User: The target is thymidylate kinase from Micromonosporaceae.

Target sequence: MILAVEGLDGVGKTTVSRLLAARLNAAHVALPPPELLLRTTALLRRHDSLARYLYYLSAAAATDVVAQSGVLVVADRYVASAHALHLHVAGEAAQILRDLPLPAPTLTVYLTADEQSRRARLNGRATPLDPFEKALNDSEPFRTAVARRLRSGPNTHVIDTTGHAAEDVADAAVKIWDRVVHGGRDASTEH

Starting binder sequence: MKYKDPKDGKINTFDRSDLLLMQLLNVLGVEEEEQQETVNQIDTGSEKEIIELLRKYVKQMKENQ

Predicted complex (target, then binder):
């Protein structure tokens, strides 16, 4: 089973997903490690955007392989991020990548924050923005399109993080997860 | 990619692009003995060659469902 945590940069995905993994006794898996994508391959040098998209999907597939081993996974980004962060990639190869039959997560928790809070968290981050993060944050139309795609998958629940501690966000997400996991079995009549 | 297995506390790592790409090929049903050559073809191939490989495996996976 996979609990995916999705959202724009600066909404607190990493902190919330780590708290969720601890509370659920799950593996925390982040997608993708930027260090891997920055490593030189012949494909990256020729087809930078297509190569990034392919490796995002490959990291999502690796996350699925971990979950299929019987380990509960909390994913800090998953398939929705792979597609949403590559909406700008054109061509026939990108169309095939969009249609790859990767599995859906059991639940997606989509984290939001108001733009002021989100930007403040990004500006406080020790790691500088990479060129893709900069492009996303410099274009409201692109950021809006990415956010819409991140949220559009089945079994998606939205949590607004504005003004809430990460612990309270994680507690809310655990309650949703427990409802989803028990709702397909002999669940009690509780609301 | 790095994670801690909650069952035994082992740290597991996918830290190479070829290892990650093999996981995608595994999900697409590419046979283990074919995976490394397919990774090499993708890494060195033209966009058209990559398209043909991806279409082949998506079609094969759908036929095996």
């Amino acid at each position: 089973m996979i609990l995916a945590v999705e959202g724009l940069d600066g909404v607190g995905k990493t902190t919330v997903s780590r708290l969720l993994a601890a509370r659920l006794n799950a593996a925390h898996v982040a997608l993708p490690p930027p260090e891997l994508l920055l490593r030189t391959t012949a494909l990256l040098r020729r087809h930078d955007s297509l190569a990034r998209y392919l490796y995002y999907l490959s990291a999502a597939a690796a996350t699925d392989v971990v979950a299929q081993s019987g380990v509960l996974v909390v994913a800090d980004r998953y398939v929705a991020s792979a597609h949403a962060l590559h909406l700008h990639v054109a061509g026939e190869a990108a169309q095939i990548l969009r249609d790859l039959p990767l599995p859906a997560p059991t639940l997606t928790v989509y984290l939001t924050a108001d733009e002021q809070s989100r930007r403040a968290r990004l500006n406080g981050r020790a790691t500088p923005l990479d060129p893709f993060e900069k492009a996303l944050n410099d274009s409201e139309p692109f950021r809006t399109a990415v956010a819409r795609r991140l949220r559009s998958g089945p079994n998606t629940h939205v949590i607004d993080t504005t003004g809430h501690a990460a612990e309270d966000v994680a507690d809310a997400a655990v309650k949703i997860w427990d409802r989803v996991v028990h709702g397909g079995r002999d669940a009690s009549t509780e609301h | 990619m790095k994670y801690k297995d909650p069952k035994d506390g082992k740290i597991n790592t996918f830290d190479r692009s070829d290892l990650l790409l093999m996981q995608l090929l595994n999900v697409l049903g590419v046979e283990e003995e074919e995976q490394q050559e397919t990774v090499n073809q993708i890494d060195t191939g033209s966009e058209k060659e990559i398209i043909e490989l991806l279409r082949k495996y998506v079609k094969q996976m759908k036929e095996n469902q």

All structures and binding effects discussed here are computed, not measured.

The first mutant changes the binder's N to Y at position 12, in strand 2, where N12 has no steady target contact. Does this improve binding, or is it a liability?

Advisor: Neither; it is predicted to be neutral. Y12 only grazes target S69, and binder P6 loses its packing on target V71. The ring seems to bury too little surface to matter, so the starting design remains the reference.

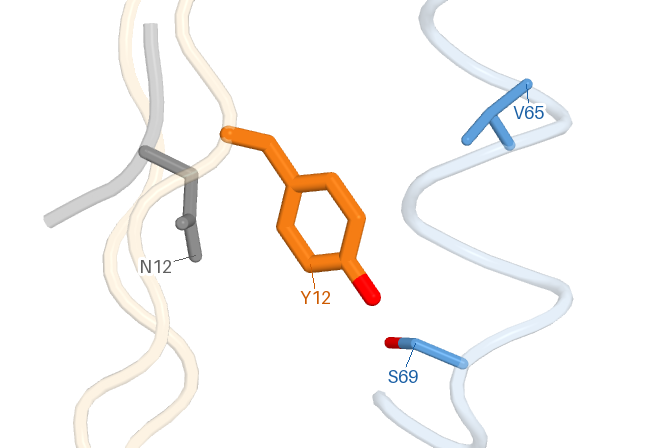
N to Y at position 12 near target V65 and S69, with the old binder laid onto the new pose, the old side chain gray, the new one orange and target residues blue. Throughout, dashed lines are the polar contacts of just the one model drawn; the text goes by what most predictions agree on, which may be fewer bonds.

User: Loop residue R16 brushes target L36. How does R to D at position 16 compare with the reference in affinity?

Advisor: It is predicted to outperform the reference, and replaces it. D16 lies just within reach of target R39, and binder V27 gains packing on target P101. The contact with R39 is faint, but an acid plausibly suits its positive charge better than another arginine does.

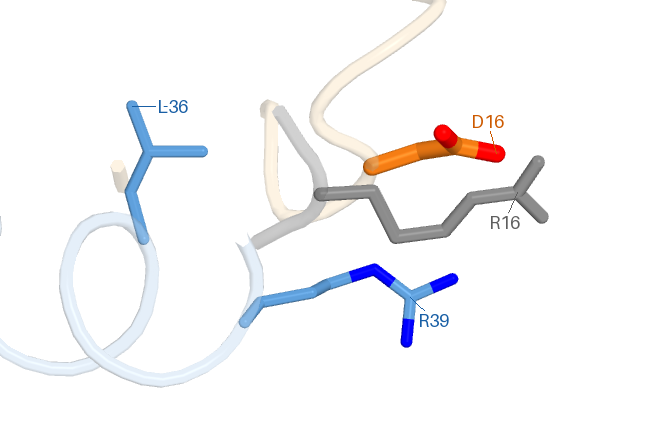
R to D at position 16, with target L36 and R39.

User: In helix 2, D43 makes a backbone hydrogen bond to target R46. Suppose D to Q at position 43 were introduced. What would happen to binding?

Advisor: The predictions say it would improve, so this becomes the reference. Q43 hydrogen-bonds to target Y55, probably helped by its longer reach, while binder T44 takes up a backbone bond to target R46. Binder L20 and L28 gain packing on target S58 and L100, respectively, though some packing on target L57 and I96 is lost.

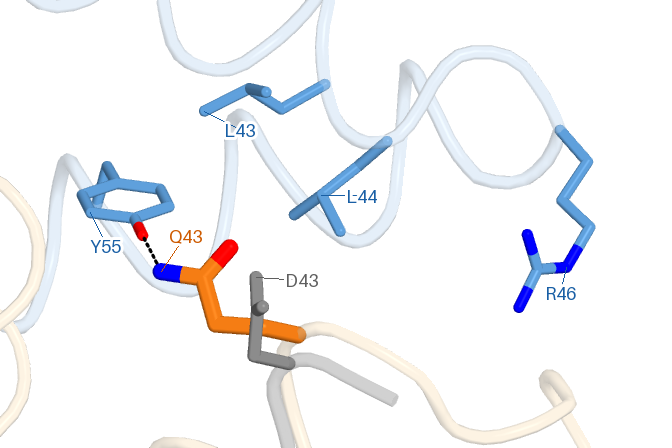
D to Q at position 43, with target L43, L44, R46 and Y55.

User: The binder's loop residue S46 lightly touches target R46 and H47. Could S to D at position 46 give a tighter hold?

Advisor: No, the modelled hold stays similar, and the mutation is not kept. D46 skims the same residues without forming a salt bridge. A nearby opposite charge is apparently not enough here.

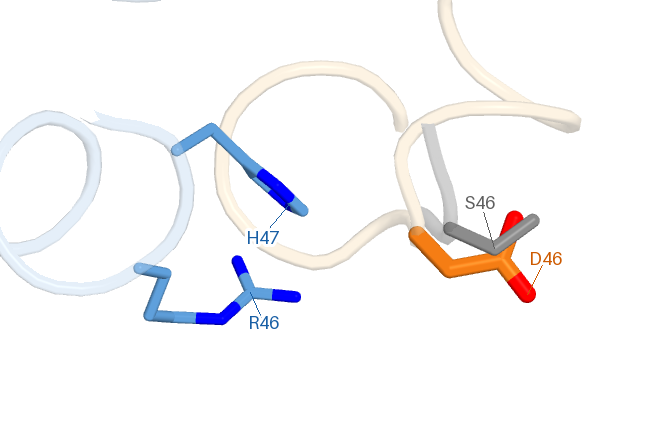
S to D at position 46, with target R46 and H47.

User: I42, in helix 2, has marginal contact with target L54. Does I to V at position 42 help or hurt?

Advisor: It is a predicted liability, so I42 stays. V42 grazes target L43, R46 and L54. Elsewhere, packing is gained on target L57, I96 and L97 but lost on L50, L54 and L100. The extra carbon of isoleucine may support the surrounding hydrophobic residues, though these mixed changes give no clear explanation.

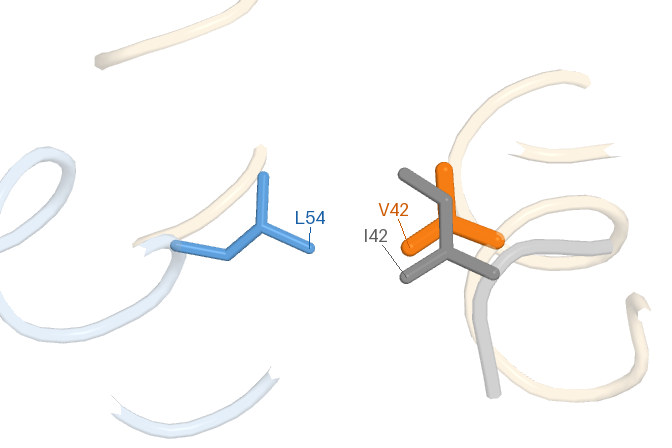
I to V at position 42, with target L54.

User: Loop residue G45 makes backbone hydrogen bonds to target R46 and H47. How does G to E at position 45 compare with the reference?

Advisor: It falls short in predicted affinity and is set aside. E45 keeps the bond to target R46 but not to H47, and binder R55 and V58 come away from target I96. Glycine allows backbone angles that other residues find costly, and this loop may need them.

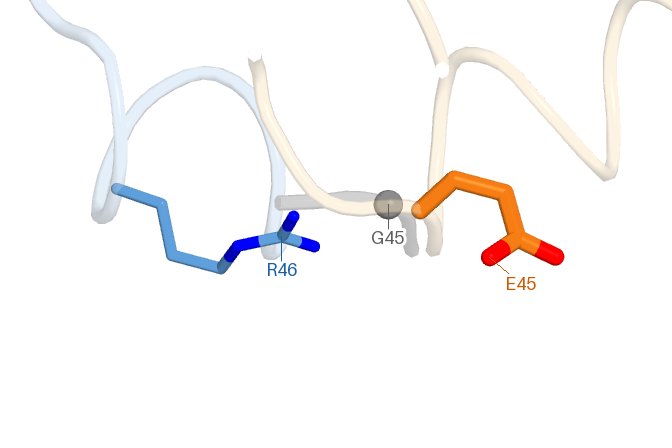
G to E at position 45, with target R46.

User: Suppose that same glycine, bonded to target R46 and H47, took a shorter acid, G to D at position 45. What would happen?

Advisor: Binding is predicted to weaken greatly, so G45 stays. D45 loses both bonds and merely brushes target R46, and binder T44 loses its bond to that arginine too. With either acid, the likely problem is a disturbed loop backbone, which the added charge does not offset.

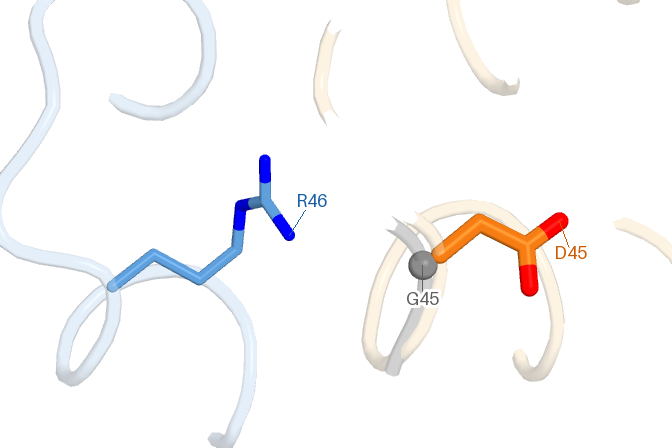
G to D at position 45, with target R46.

User: E47, in helix 3, makes a backbone hydrogen bond to target H47. Could E to R at position 47 tighten the hold?

Advisor: No, the computed hold is about the same, and the reference is unchanged. R47 packs against target L50 and hydrogen-bonds to the backbone of target A90. These contacts may simply compensate for the lost bond.

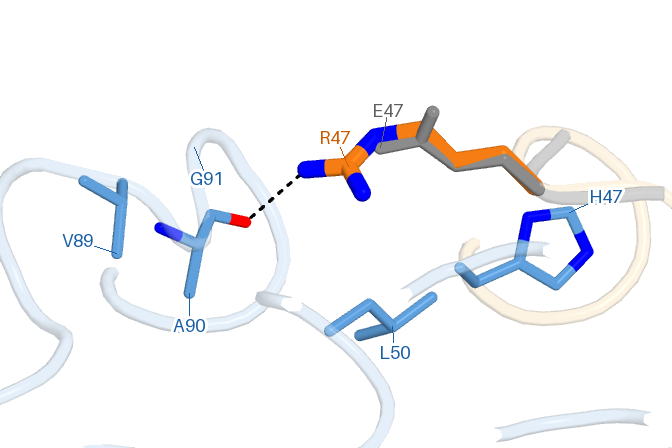
E to R at position 47, with target H47, L50, V89, A90 and G91.

User: Loop residue K7 just reaches target G70. Is K to S at position 7 an improvement or a liability?

Advisor: Neither, according to the predictions, so K7 stays. S7 has no steady target contact, which suggests that the lysine's glancing touch contributes little.

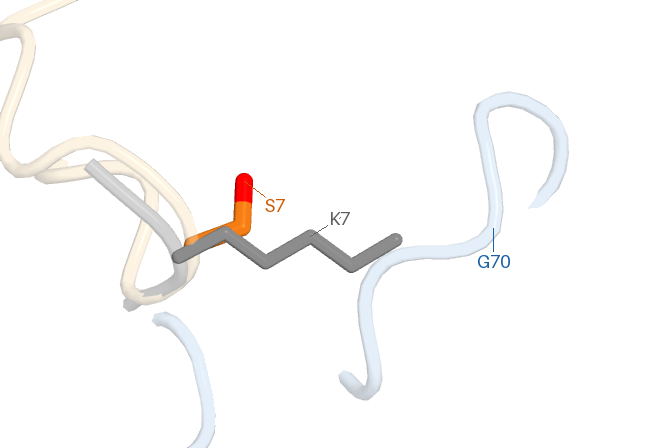
K to S at position 7, with target G70.

User: In the same loop, P6 rests on target N25, A26, A27 and V71. How does P to L at position 6 compare with the reference?

Advisor: It matches the reference closely in predicted affinity and is not adopted. L6 makes no lasting contact, and binder M1 loses its packing on target V29, P33 and A62. The contacts do not explain why these losses cost so little.

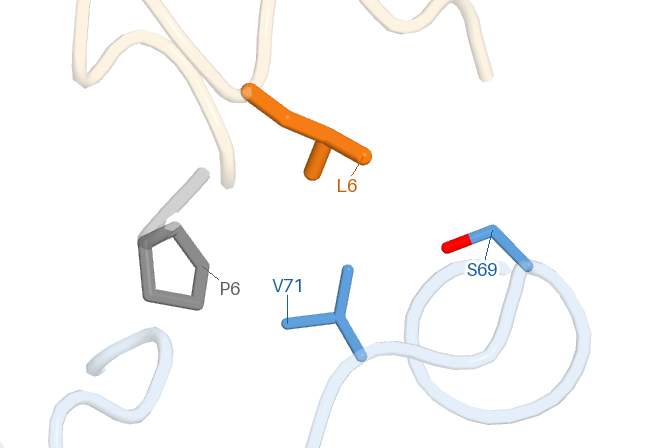
P to L at position 6 near target S69 and V71, with the old binder laid onto the new pose.

User: Suppose E47, with its backbone bond to target H47, became hydrophobic, E to L at position 47. What would happen to binding?

Advisor: Little change is predicted, and E47 remains. L47 only skims target H47 and L50. Since acidic, basic and hydrophobic residues fare alike, this position seems tolerant.

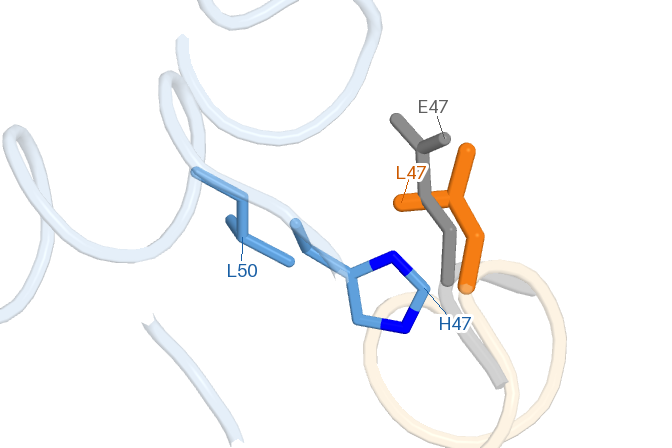
E to L at position 47, with target H47 and L50.

User: Y3, in strand 1, packs against target A27, V29 and V66, while N40, in helix 2, has no steady contact. Could Y to F at position 3, together with N to D at position 40, give a tighter hold?

Advisor: Yes, a tighter hold is predicted, and both mutations enter the reference. F3 sits against target V29, T63, V66 and V73, while D40 makes no steady contact. Binder D5 now packs on target V71 in place of binder P6. Losing the hydroxyl may let the ring settle among the valines, but neither mutation is tested alone, so the credit cannot be divided.

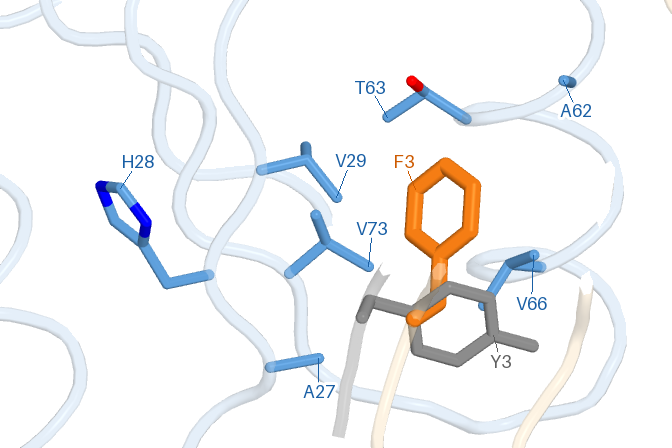
Y to F at position 3, with target A27, H28, V29, A62, T63, V66 and V73.

User: In this reference, N12 packs against target V66. Does N to Y at position 12 now improve binding, or is it a liability?

Advisor: It improves predicted binding and is carried forward. Y12 lies against target V66, S69 and V71. The same mutation is neutral in the starting design, so the intervening changes have probably placed strand 2 where a broad ring can cover this largely nonpolar patch.

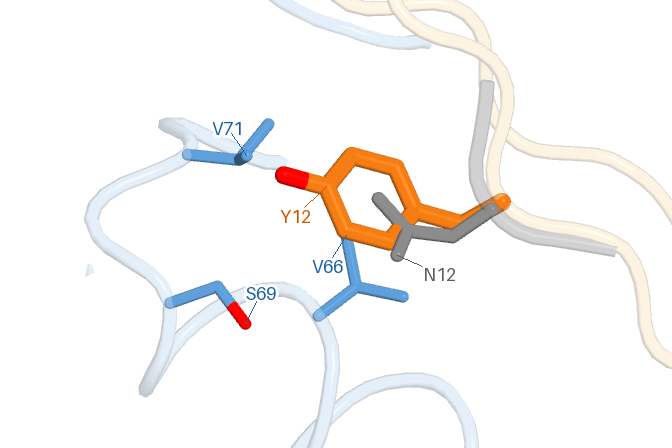
N to Y at position 12, with target V66, S69 and V71.

User: F3 packs against target V29, T63, V66 and V73, and E47 now only brushes target H47 and L50. How does F to N at position 3, with E to Q at position 47, compare with the reference?

Advisor: It falls short in the predictions, and neither mutation is kept. Q47 packs on target L50, but N3 has no steady contact and the binder shifts. Binder M1 leaves target V29 and A59, and binder D5 leaves target V71. Given the tolerance at position 47, losing the ring is the likelier cause, though this mutant does not isolate it.

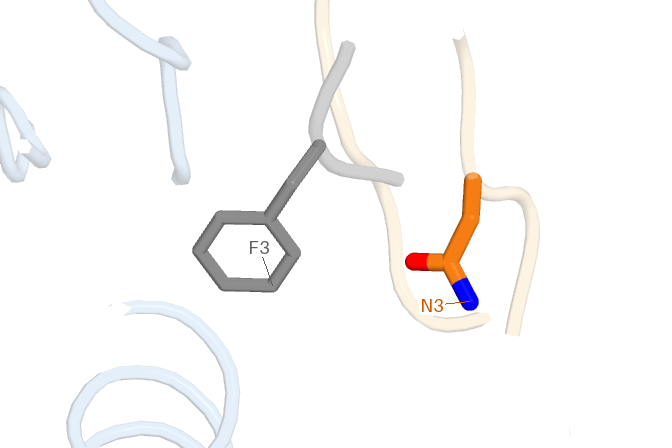
F to N at position 3, with the old binder laid onto the new pose and no target residue close enough to draw.

User: In helix 1, L24 packs against target L54, L57, S58 and L100, and L28 also meets target L100. Suppose L to F at position 24 and L to Q at position 28 were introduced together. What would happen?

Advisor: Predicted binding would weaken sharply, so both leucines stay. The mutant cannot be placed reliably on the target, leaving its contacts unknown. F24 may crowd the leucine-rich surface, and Q28 may put a polar group against it; either or both could be responsible.

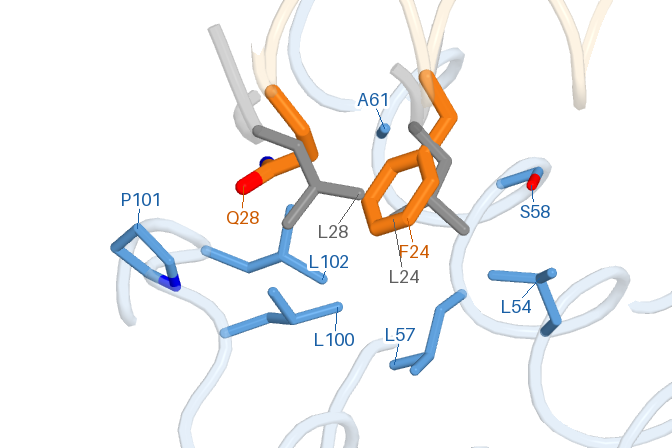
L to F at position 24 and L to Q at position 28, with target L54, L57, S58, A61, L100, P101 and L102.

User: Which design is best overall?

Advisor: The current reference, which is predicted to bind far better than the start, with a confidently modelled interface. It carries Y to F at position 3, N to Y at position 12, R to D at position 16, N to D at position 40 and D to Q at position 43.

Final binder sequence: MKFKDPKDGKIYTFDDSDLLLMQLLNVLGVEEEEQQETVDQIQTGSEKEIIELLRKYVKQMKENQ

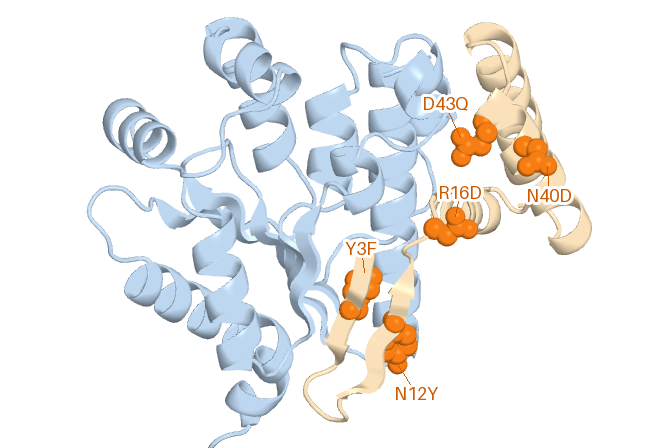
The final complex, with the target pale blue, the binder pale orange and side chains that differ from the start as orange spheres.

User: What does this target want from a binder?

Advisor: The predictions favor broad hydrophobic packing with a few well-placed polar contacts. On the binder's strands, they favor aromatic rings, F3 and Y12, over the target patch around V29, V66, V71 and V73, though Y12 helps only in the later background. In helix 1, binder L20, L21, L24, V27 and L28 cover target L54 to S58 and L100 to P101. Helix 3 adds nonpolar contacts with target L50, I96 and L97, plus a salt bridge from binder R55 to target E92.

They also favor glutamine at binder position 43 to reach target Y55, glycine at 45 for backbone bonds to target R46 and H47, aspartate over arginine at 16, and isoleucine over valine at 42. Binder positions 6, 7, 46 and 47 tolerate the substitutions tried. The changes to avoid are acids at 45, the paired replacement of L24 and L28 with bulkier and polar residues, and probably a small polar residue at 3.